# Nanobody variants against a Streptomyces 4'-phosphopantetheinyl transferase domain-containing protein

Target sequence: MSVARISRLLDSSSGRLLADHFTNREREELDRVSNGRLETLSGRIAAKEAVIKVLAPEGEIIRWAEVEILGPAGRAPRAHLSGRAAQLASERHLHAIEISISHEGPWAVAIAAGATGAPGTDRDRHNGGEA

Starting nanobody, numbered sequentially along the chain: QVQLVESGGGLVQSGDSLRLSCTASGRNSSLGAMGWYRQAPGKRRELVADILPGGLTYYADSVKGRFTISRDNTKDTVYLQMNSLKPEDTAVYYCNADDLRLRREYWGKGTQVTVSS

The two are predicted to dock like this:
Amino acid sequence: MSVARISRLLDSSSGRLLADHFTNREREELDRVSNGRLETLSGRIAAKEAVIKVLAPEGEIIRWAEVEILGPAGRAPRAHLSGRAAQLASERHLHAIEISISHEGPWAVAIAAGATGAPGTDRDRHNGGEA
Amino acid sequence: QVQLVESGGGLVQSGDSLRLSCTASGRNSSLGAMGWYRQAPGKRRELVADILPGGLTYYADSVKGRFTISRDNTKDTVYLQMNSLKPEDTAVYYCNADDLRLRREYWGKGTQVTVSS
């Protein structure tokens, strides 16, 4: 995910990108970021996209607010599913979805993997399906 | 490296439709988000529409409801269906794409769309 693209989306949306597509909890976490807020936001978007690829590889539309990415400072980010996203996870027998976010210069990258076995038995099942 | 080639521009009358296409050459299956921008004479380039890898779409308010962005990942092609065109839509339309493998953003050379009243 290009950080420059996310910057342009923010500039053109007049704040509606966050209001329409992020939960209150997500926005509160982003508001607390004192340095690298754009990079943090770009990483969260990449993570949402990676999780959606796991849940709907055939292209069903899932709202970003249904794939909540939370991670207070110093904590690894986690995905929290609701609504249709949660239903799809259940239909696919996914117990958990693990995410990993990295930043390299002007780029944010995320991978996601789902676990279908016993909870906690699979740390990295699937590379989120390459976009 | 990736090259983006736009097509489908032209001169049309107000109310007409056009469909723009943009194909990424160079065989890069690692394309991320793709989008369309436009620049009218004397104005800054503005976002028209974006489509993210997961299928989420975003539109500028001025085109929402009239324009539709879509992509065909098997052809590395993004489309812009433009309906109910207005003279205010007159601009050079540029394709844009992220290359996730090379971590670069690419721009096409643009295609002219002219809408006469």

All structures and binding effects described here were computed, and none was measured.

## 1. p.Tyr58Ser

The p.Tyr58Ser variant's predicted binding underperformed that of the starting design, which stayed the current lead. In the binder's CDR2, Tyr58 had packed against target Leu9 and Ser13 and hydrogen-bonded to the Ser12 backbone. With serine, the complex could not be modelled reliably, leaving the cause uncertain.

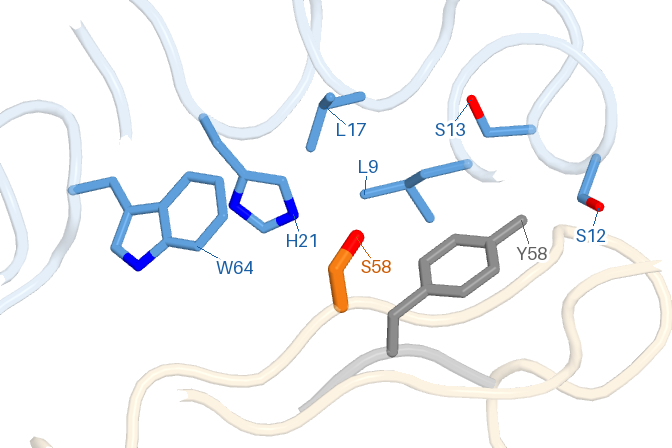
The p.Tyr58Ser swap near Leu9, Ser12 and Ser13, with the old side chain gray, the new one orange and target residues blue. In every panel, a dashed line is a polar contact in that particular model; the text goes by what most predictions agree on, which may be fewer bonds.

## 2. p.Leu31Phe

Set against the current lead, p.Leu31Phe was predicted to be an equivalent binder. Neither side chain at this CDR1 position made lasting contact with the target, which probably explains the indifference. Binder Leu47 lost its packing against target Ser12, and the swap was not kept.

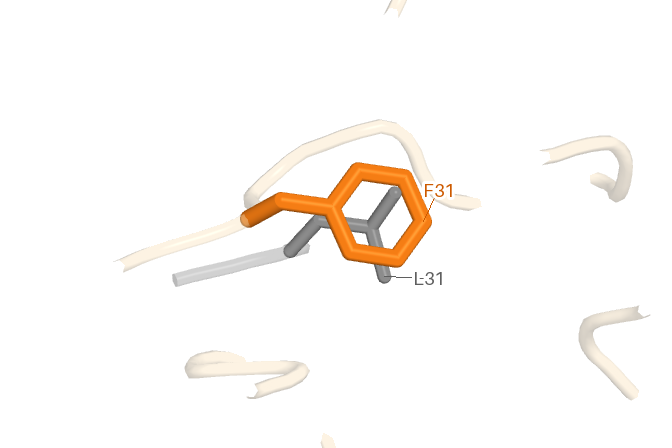
The p.Leu31Phe swap, with no target residue near enough to draw.

## 3. p.Asp50Gln

The binder was changed by p.Asp50Gln, and predicted binding was impaired. Asp50 in CDR2 had formed a salt bridge with target Arg5 and touched Leu9 on the same helix. The discarded variant gave no dependable pose, but neutral glutamine cannot form that bridge, a plausible reason for the loss.

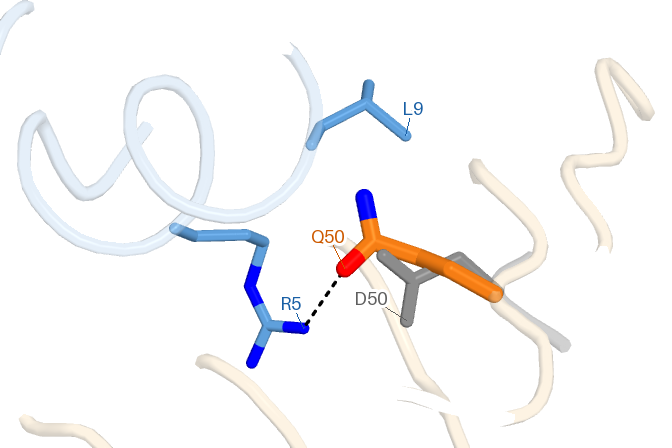
The p.Asp50Gln swap beside target Arg5 and Leu9.

## 4. p.Leu52Phe

In predicted binding, p.Leu52Phe far outperformed the current lead and replaced it. Leu52 in CDR2 had rested against target Glu49 and Trp64. Phenylalanine kept Trp64 and reached Met1, Ile6 and Leu9, suggesting that its flat, nonpolar ring filled a hydrophobic pocket that leucine had only partly occupied.

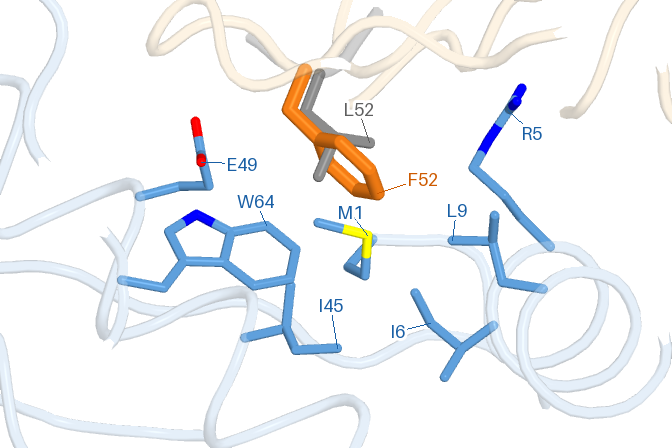
The p.Leu52Phe swap among target Met1, Ile6, Leu9, Glu49 and Trp64.

## 5. p.Arg103Val

Compared with the current lead, p.Arg103Val was a weaker predicted binder and was dropped. Arg103 in CDR3 had packed against the target's strand residues Glu104 and Trp107, forming a salt bridge with the glutamate. Valine retained the packing and backbone hydrogen bond with Trp107 but lost Glu104. The position appeared to need a long, positively charged side chain.

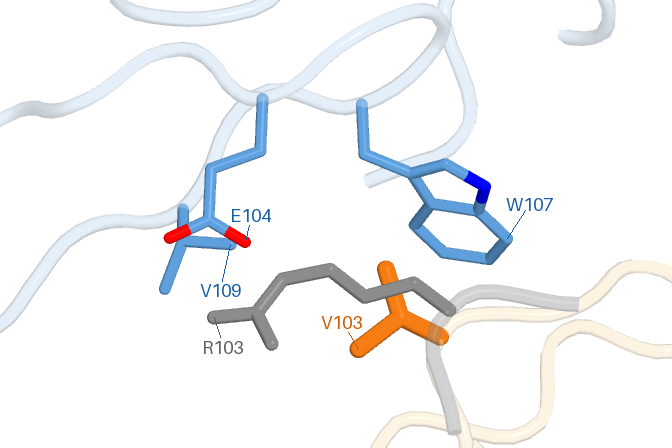
The p.Arg103Val swap beside target Glu104, Trp107 and Val109.

## 6. p.Tyr58Ala

The p.Tyr58Ala swap had no net effect on predicted binding and was not retained. Alanine still touched target Leu9 but lost Ser13. Elsewhere, binder Lys64 gained a salt bridge with target Asp20, and binder Asp50 packed against target Arg5. The tyrosine ring thus seemed dispensable here. The contacts did not explain why serine had fared worse, though it was tested before Phe52 was present.

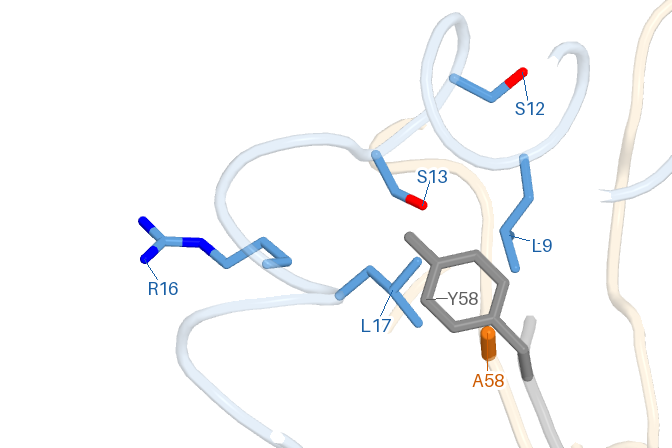
The p.Tyr58Ala swap near target Leu9, Ser12 and Ser13.

## 7. p.Asp98Arg

The modelled binding of p.Asp98Arg fell far below that of the current lead, which was kept. Asp98 in CDR3 had made a salt bridge with target Arg5, hydrogen-bonded to the Ser2 backbone and packed against Trp107. No trustworthy pose emerged with arginine. Reversing the charge probably removed the attraction to Arg5 and introduced repulsion.

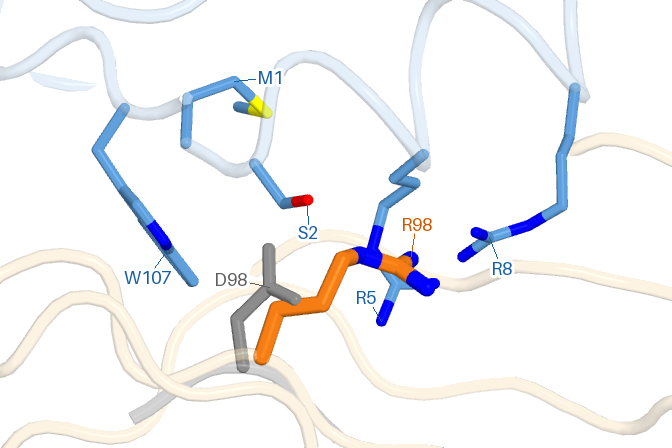
The p.Asp98Arg variant laid onto the earlier design's pose, near target Ser2, Arg5, Arg8 and Trp107.

## 8. p.Phe52Trp

Against the current lead, p.Phe52Trp was predicted to be a much weaker binder and was rejected. Tryptophan kept phenylalanine's contacts with target Met1, Ile6, Leu9 and Trp64 and added Arg5, Ile45 and Glu49. The extra contacts did not account for the loss, although the larger ring may have crowded the pocket.

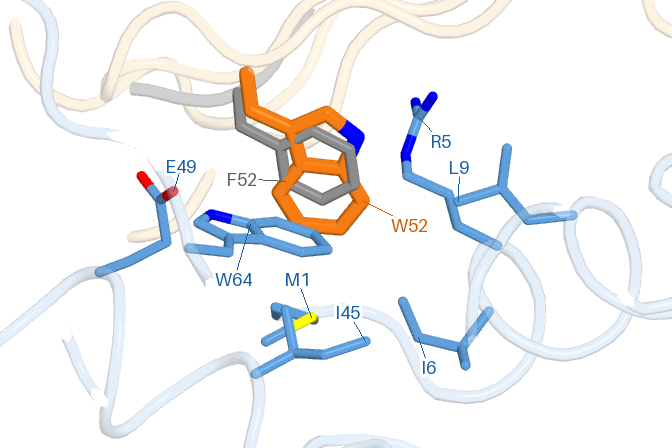
The p.Phe52Trp swap among target Met1, Arg5, Ile6, Leu9, Ile45, Glu49 and Trp64.

## 9. p.Asp98Tyr

The binder was changed by p.Asp98Tyr, and severe impairment of predicted binding followed. This variant also lacked a reliable pose and was dropped. Since neutral tyrosine fared badly too, repulsion alone could not explain the results at this position. The site beside target Ser2 and Arg5 probably required aspartate's negative charge, its small size, or both.

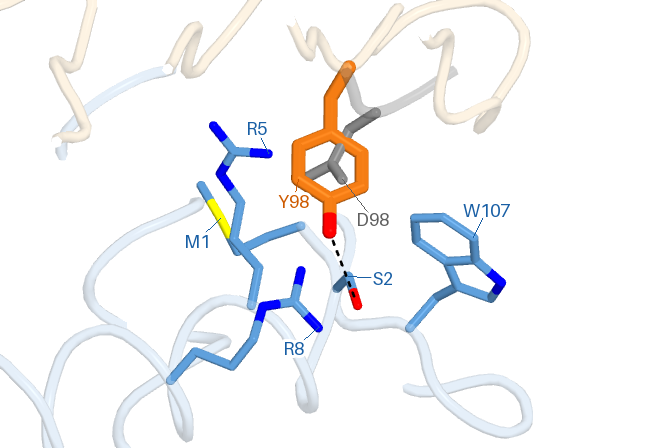
The p.Asp98Tyr swap near target Ser2, Arg5, Arg8 and Trp107.

## 10. p.Asp50Ser

Predicted binding for p.Asp50Ser underperformed the current lead by a wide margin, and aspartate stayed. Serine made no persistent target contact, so the bridge to Arg5 was gone. The pose shifted, and binder Phe52 picked up target Ile45. Together with the glutamine result, this suggested that a negative charge here helped hold the binder in position.

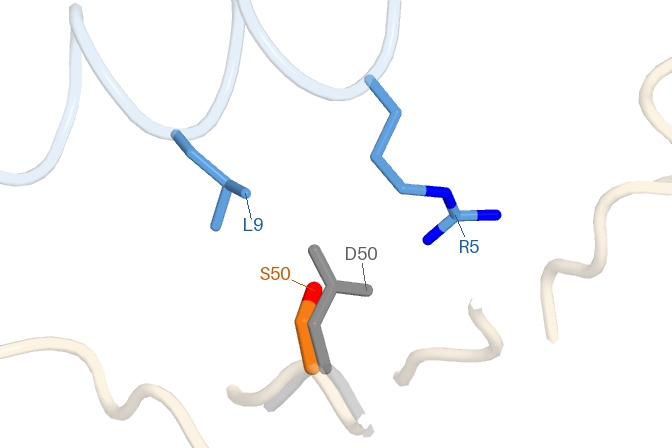
The p.Asp50Ser swap beside target Arg5 and Leu9.

## 11. p.Leu100Glu

Set against the current lead, p.Leu100Glu was a stronger predicted binder and was carried forward. Leu100 in CDR3 had only grazed target Met1 and Trp107, whereas glutamate hydrogen-bonded to the Met1 backbone. A polar partner for that backbone may have suited this edge of the interface better than a poorly buried leucine.

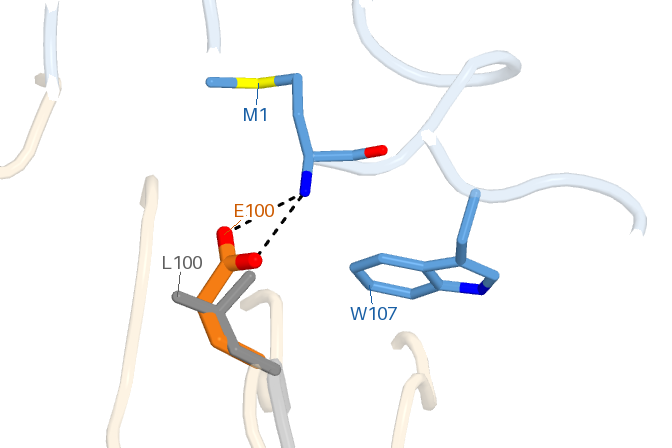
The p.Leu100Glu swap near target Met1 and Trp107.

## 12. p.Leu56Met

The p.Leu56Met swap brought no net change in predicted binding, so leucine remained. Both side chains at this CDR2 position lay against target His21 and Trp64. These rings appeared to accept either medium-sized nonpolar partner.

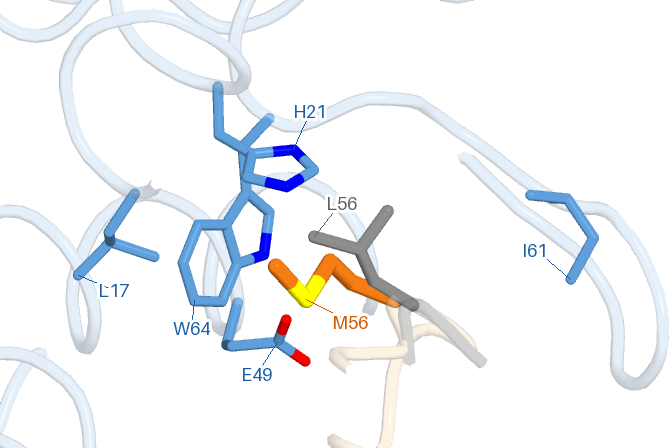
The p.Leu56Met swap beside target His21 and Trp64.

## 13. p.Phe52Glu

The p.Phe52Glu variant's computed binding fell well short of the current lead's, and phenylalanine stayed. Glutamate still touched target Trp64 but lost Met1, Ile6 and Leu9, and it placed a negative charge against target Glu49. Lost hydrophobic packing and repulsion probably both contributed, outweighing a contact gained between binder Asp50 and target Leu9.

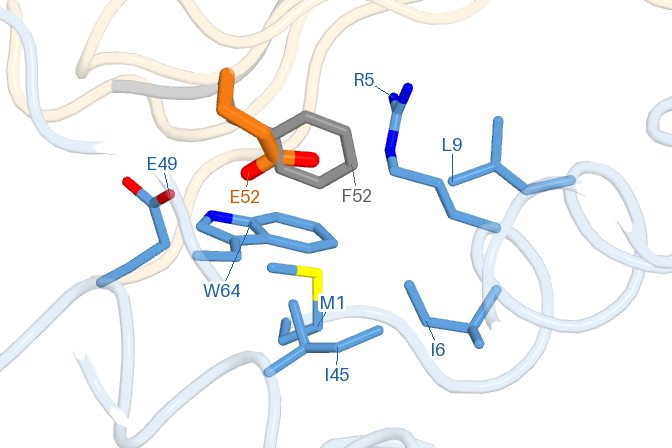
The p.Phe52Glu swap near target Met1, Ile6, Leu9, Glu49 and Trp64.

## 14. p.Tyr58Phe

Relative to the current lead, p.Tyr58Phe was predicted to be a stronger binder, and it became the new lead. Tyrosine had packed against target Leu9, Ser12 and Ser13 and hydrogen-bonded to both serines' backbones. Phenylalanine gave up the serines and settled against Leu9, Leu17, His21 and Trp64, while binder Phe52 gained target Glu49.

Removing the hydroxyl apparently let the ring enter a more hydrophobic site, which neither alanine nor serine could have filled. Like the alanine result, this suggested that tyrosine's hydrogen bonds were expendable.

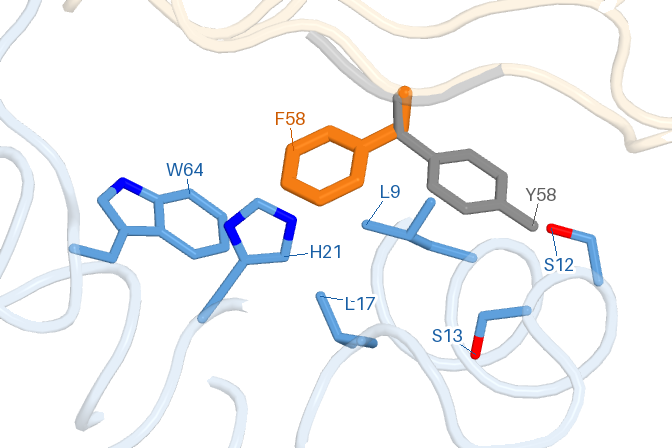
The p.Tyr58Phe swap among target Leu9, Ser12, Ser13, Leu17, His21 and Trp64.

## 15. p.Arg103Lys

The binder was changed by p.Arg103Lys, with no net effect on predicted binding, and arginine was retained. Lysine preserved the salt bridge with target Glu104 and the packing and backbone hydrogen bond with Trp107, losing only Val109. Alongside the valine result, this implied that charge and reach mattered more than arginine's particular shape.

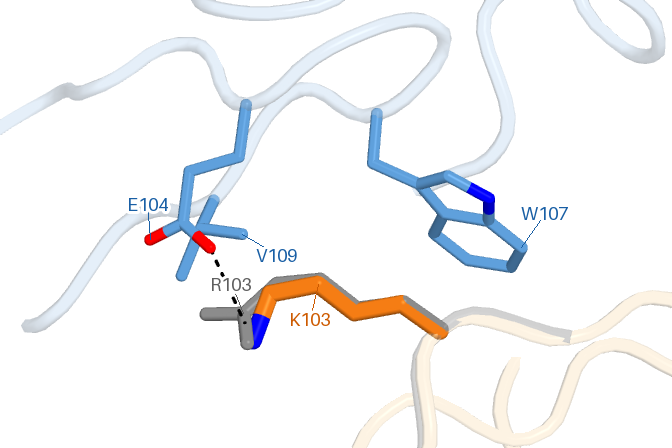
The p.Arg103Lys swap beside target Glu104, Trp107 and Val109.

## 16. p.Phe52Trp

Retested with binder Glu100 and Phe58 in place, p.Phe52Trp again greatly underperformed the current lead in predicted binding and was dropped. Phenylalanine by now touched target Met1, Ile6, Leu9, Ile45, Glu49 and Trp64, and tryptophan added only Arg5. Binder Pro53 lost target Glu49, while binder Asp50 gained target Leu9. These rearrangements were consistent with an oversized ring but did not prove crowding.

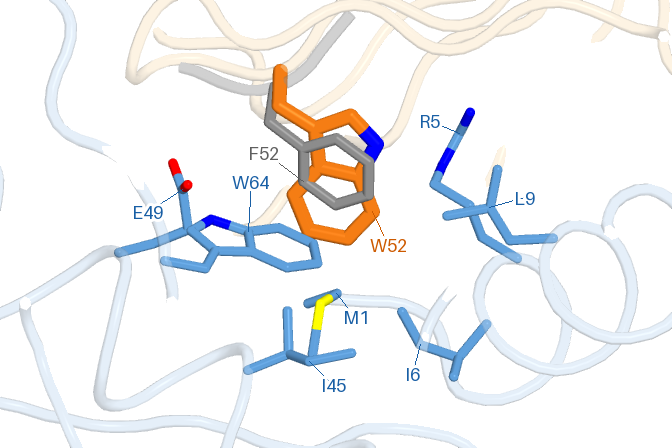
The p.Phe52Trp swap among target Met1, Arg5, Ile6, Leu9, Ile45, Glu49 and Trp64.

## 17. p.Asn96Asp

Set against the current lead, p.Asn96Asp was an equivalent predicted binder and was not adopted. At the base of CDR3, asparagine's hydrogen bond to target Arg5 gave way to salt bridges with Arg5 and Arg8. The contacts did not explain the lack of gain, though nearby binder carboxylates may already have satisfied both arginines.

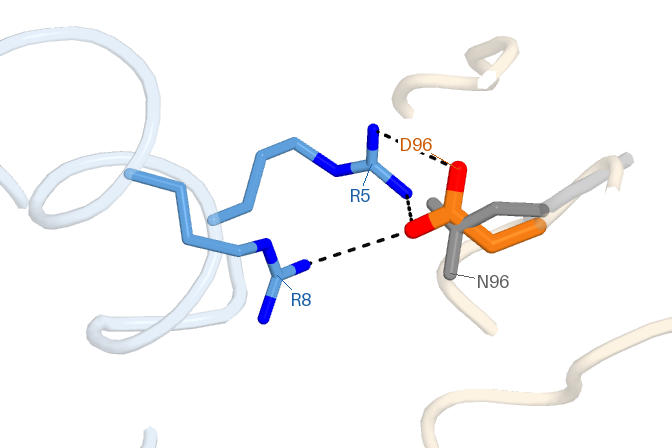
The p.Asn96Asp swap beside target Arg5 and Arg8.

## The best design and what the target favors

The best design was p.Leu52Phe/p.Tyr58Phe/p.Leu100Glu. It was predicted to bind far better than the starting nanobody, with a confidently modelled interface.

Final sequence: QVQLVESGGGLVQSGDSLRLSCTASGRNSSLGAMGWYRQAPGKRRELVADIFPGGLTFYADSVKGRFTISRDNTKDTVYLQMNSLKPEDTAVYYCNADDERLRREYWGKGTQVTVSS

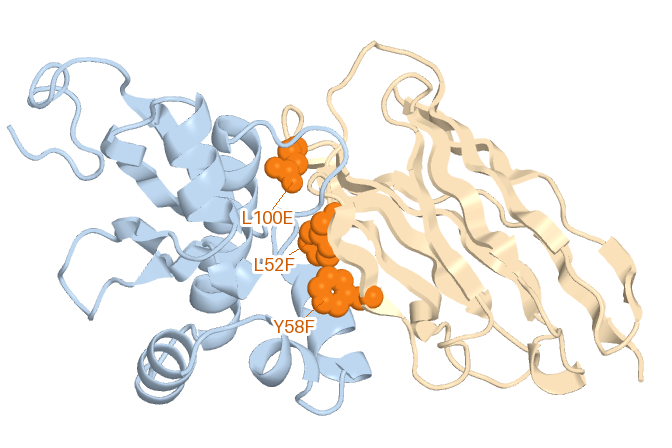
The final complex, with the target pale blue, the binder pale orange and side chains that differ from the start as orange spheres.

The predictions favored acidic partners for the arginines on the target's first helix. Binder Asp50 and Asp98 both bridged to Arg5, and every replacement tried at either was detrimental. Binder Glu105 paired with Arg5 and Arg8 but was never varied, while another acid at position 96 added nothing. Glutamate at binder position 100 helped, although its bond to target Met1 was not evident in the final model.

On the hydrophobic surface around target Ile6, Leu9, Leu17 and Trp64, the predictions favored phenylalanine at binder positions 52 and 58, with leucine or methionine at 56. Opposite target Glu104, they favored arginine or lysine at binder position 103. The choices to avoid were tryptophan or glutamate at 52, serine at 58, valine at 103, and loss of the aspartate at either 50 or 98.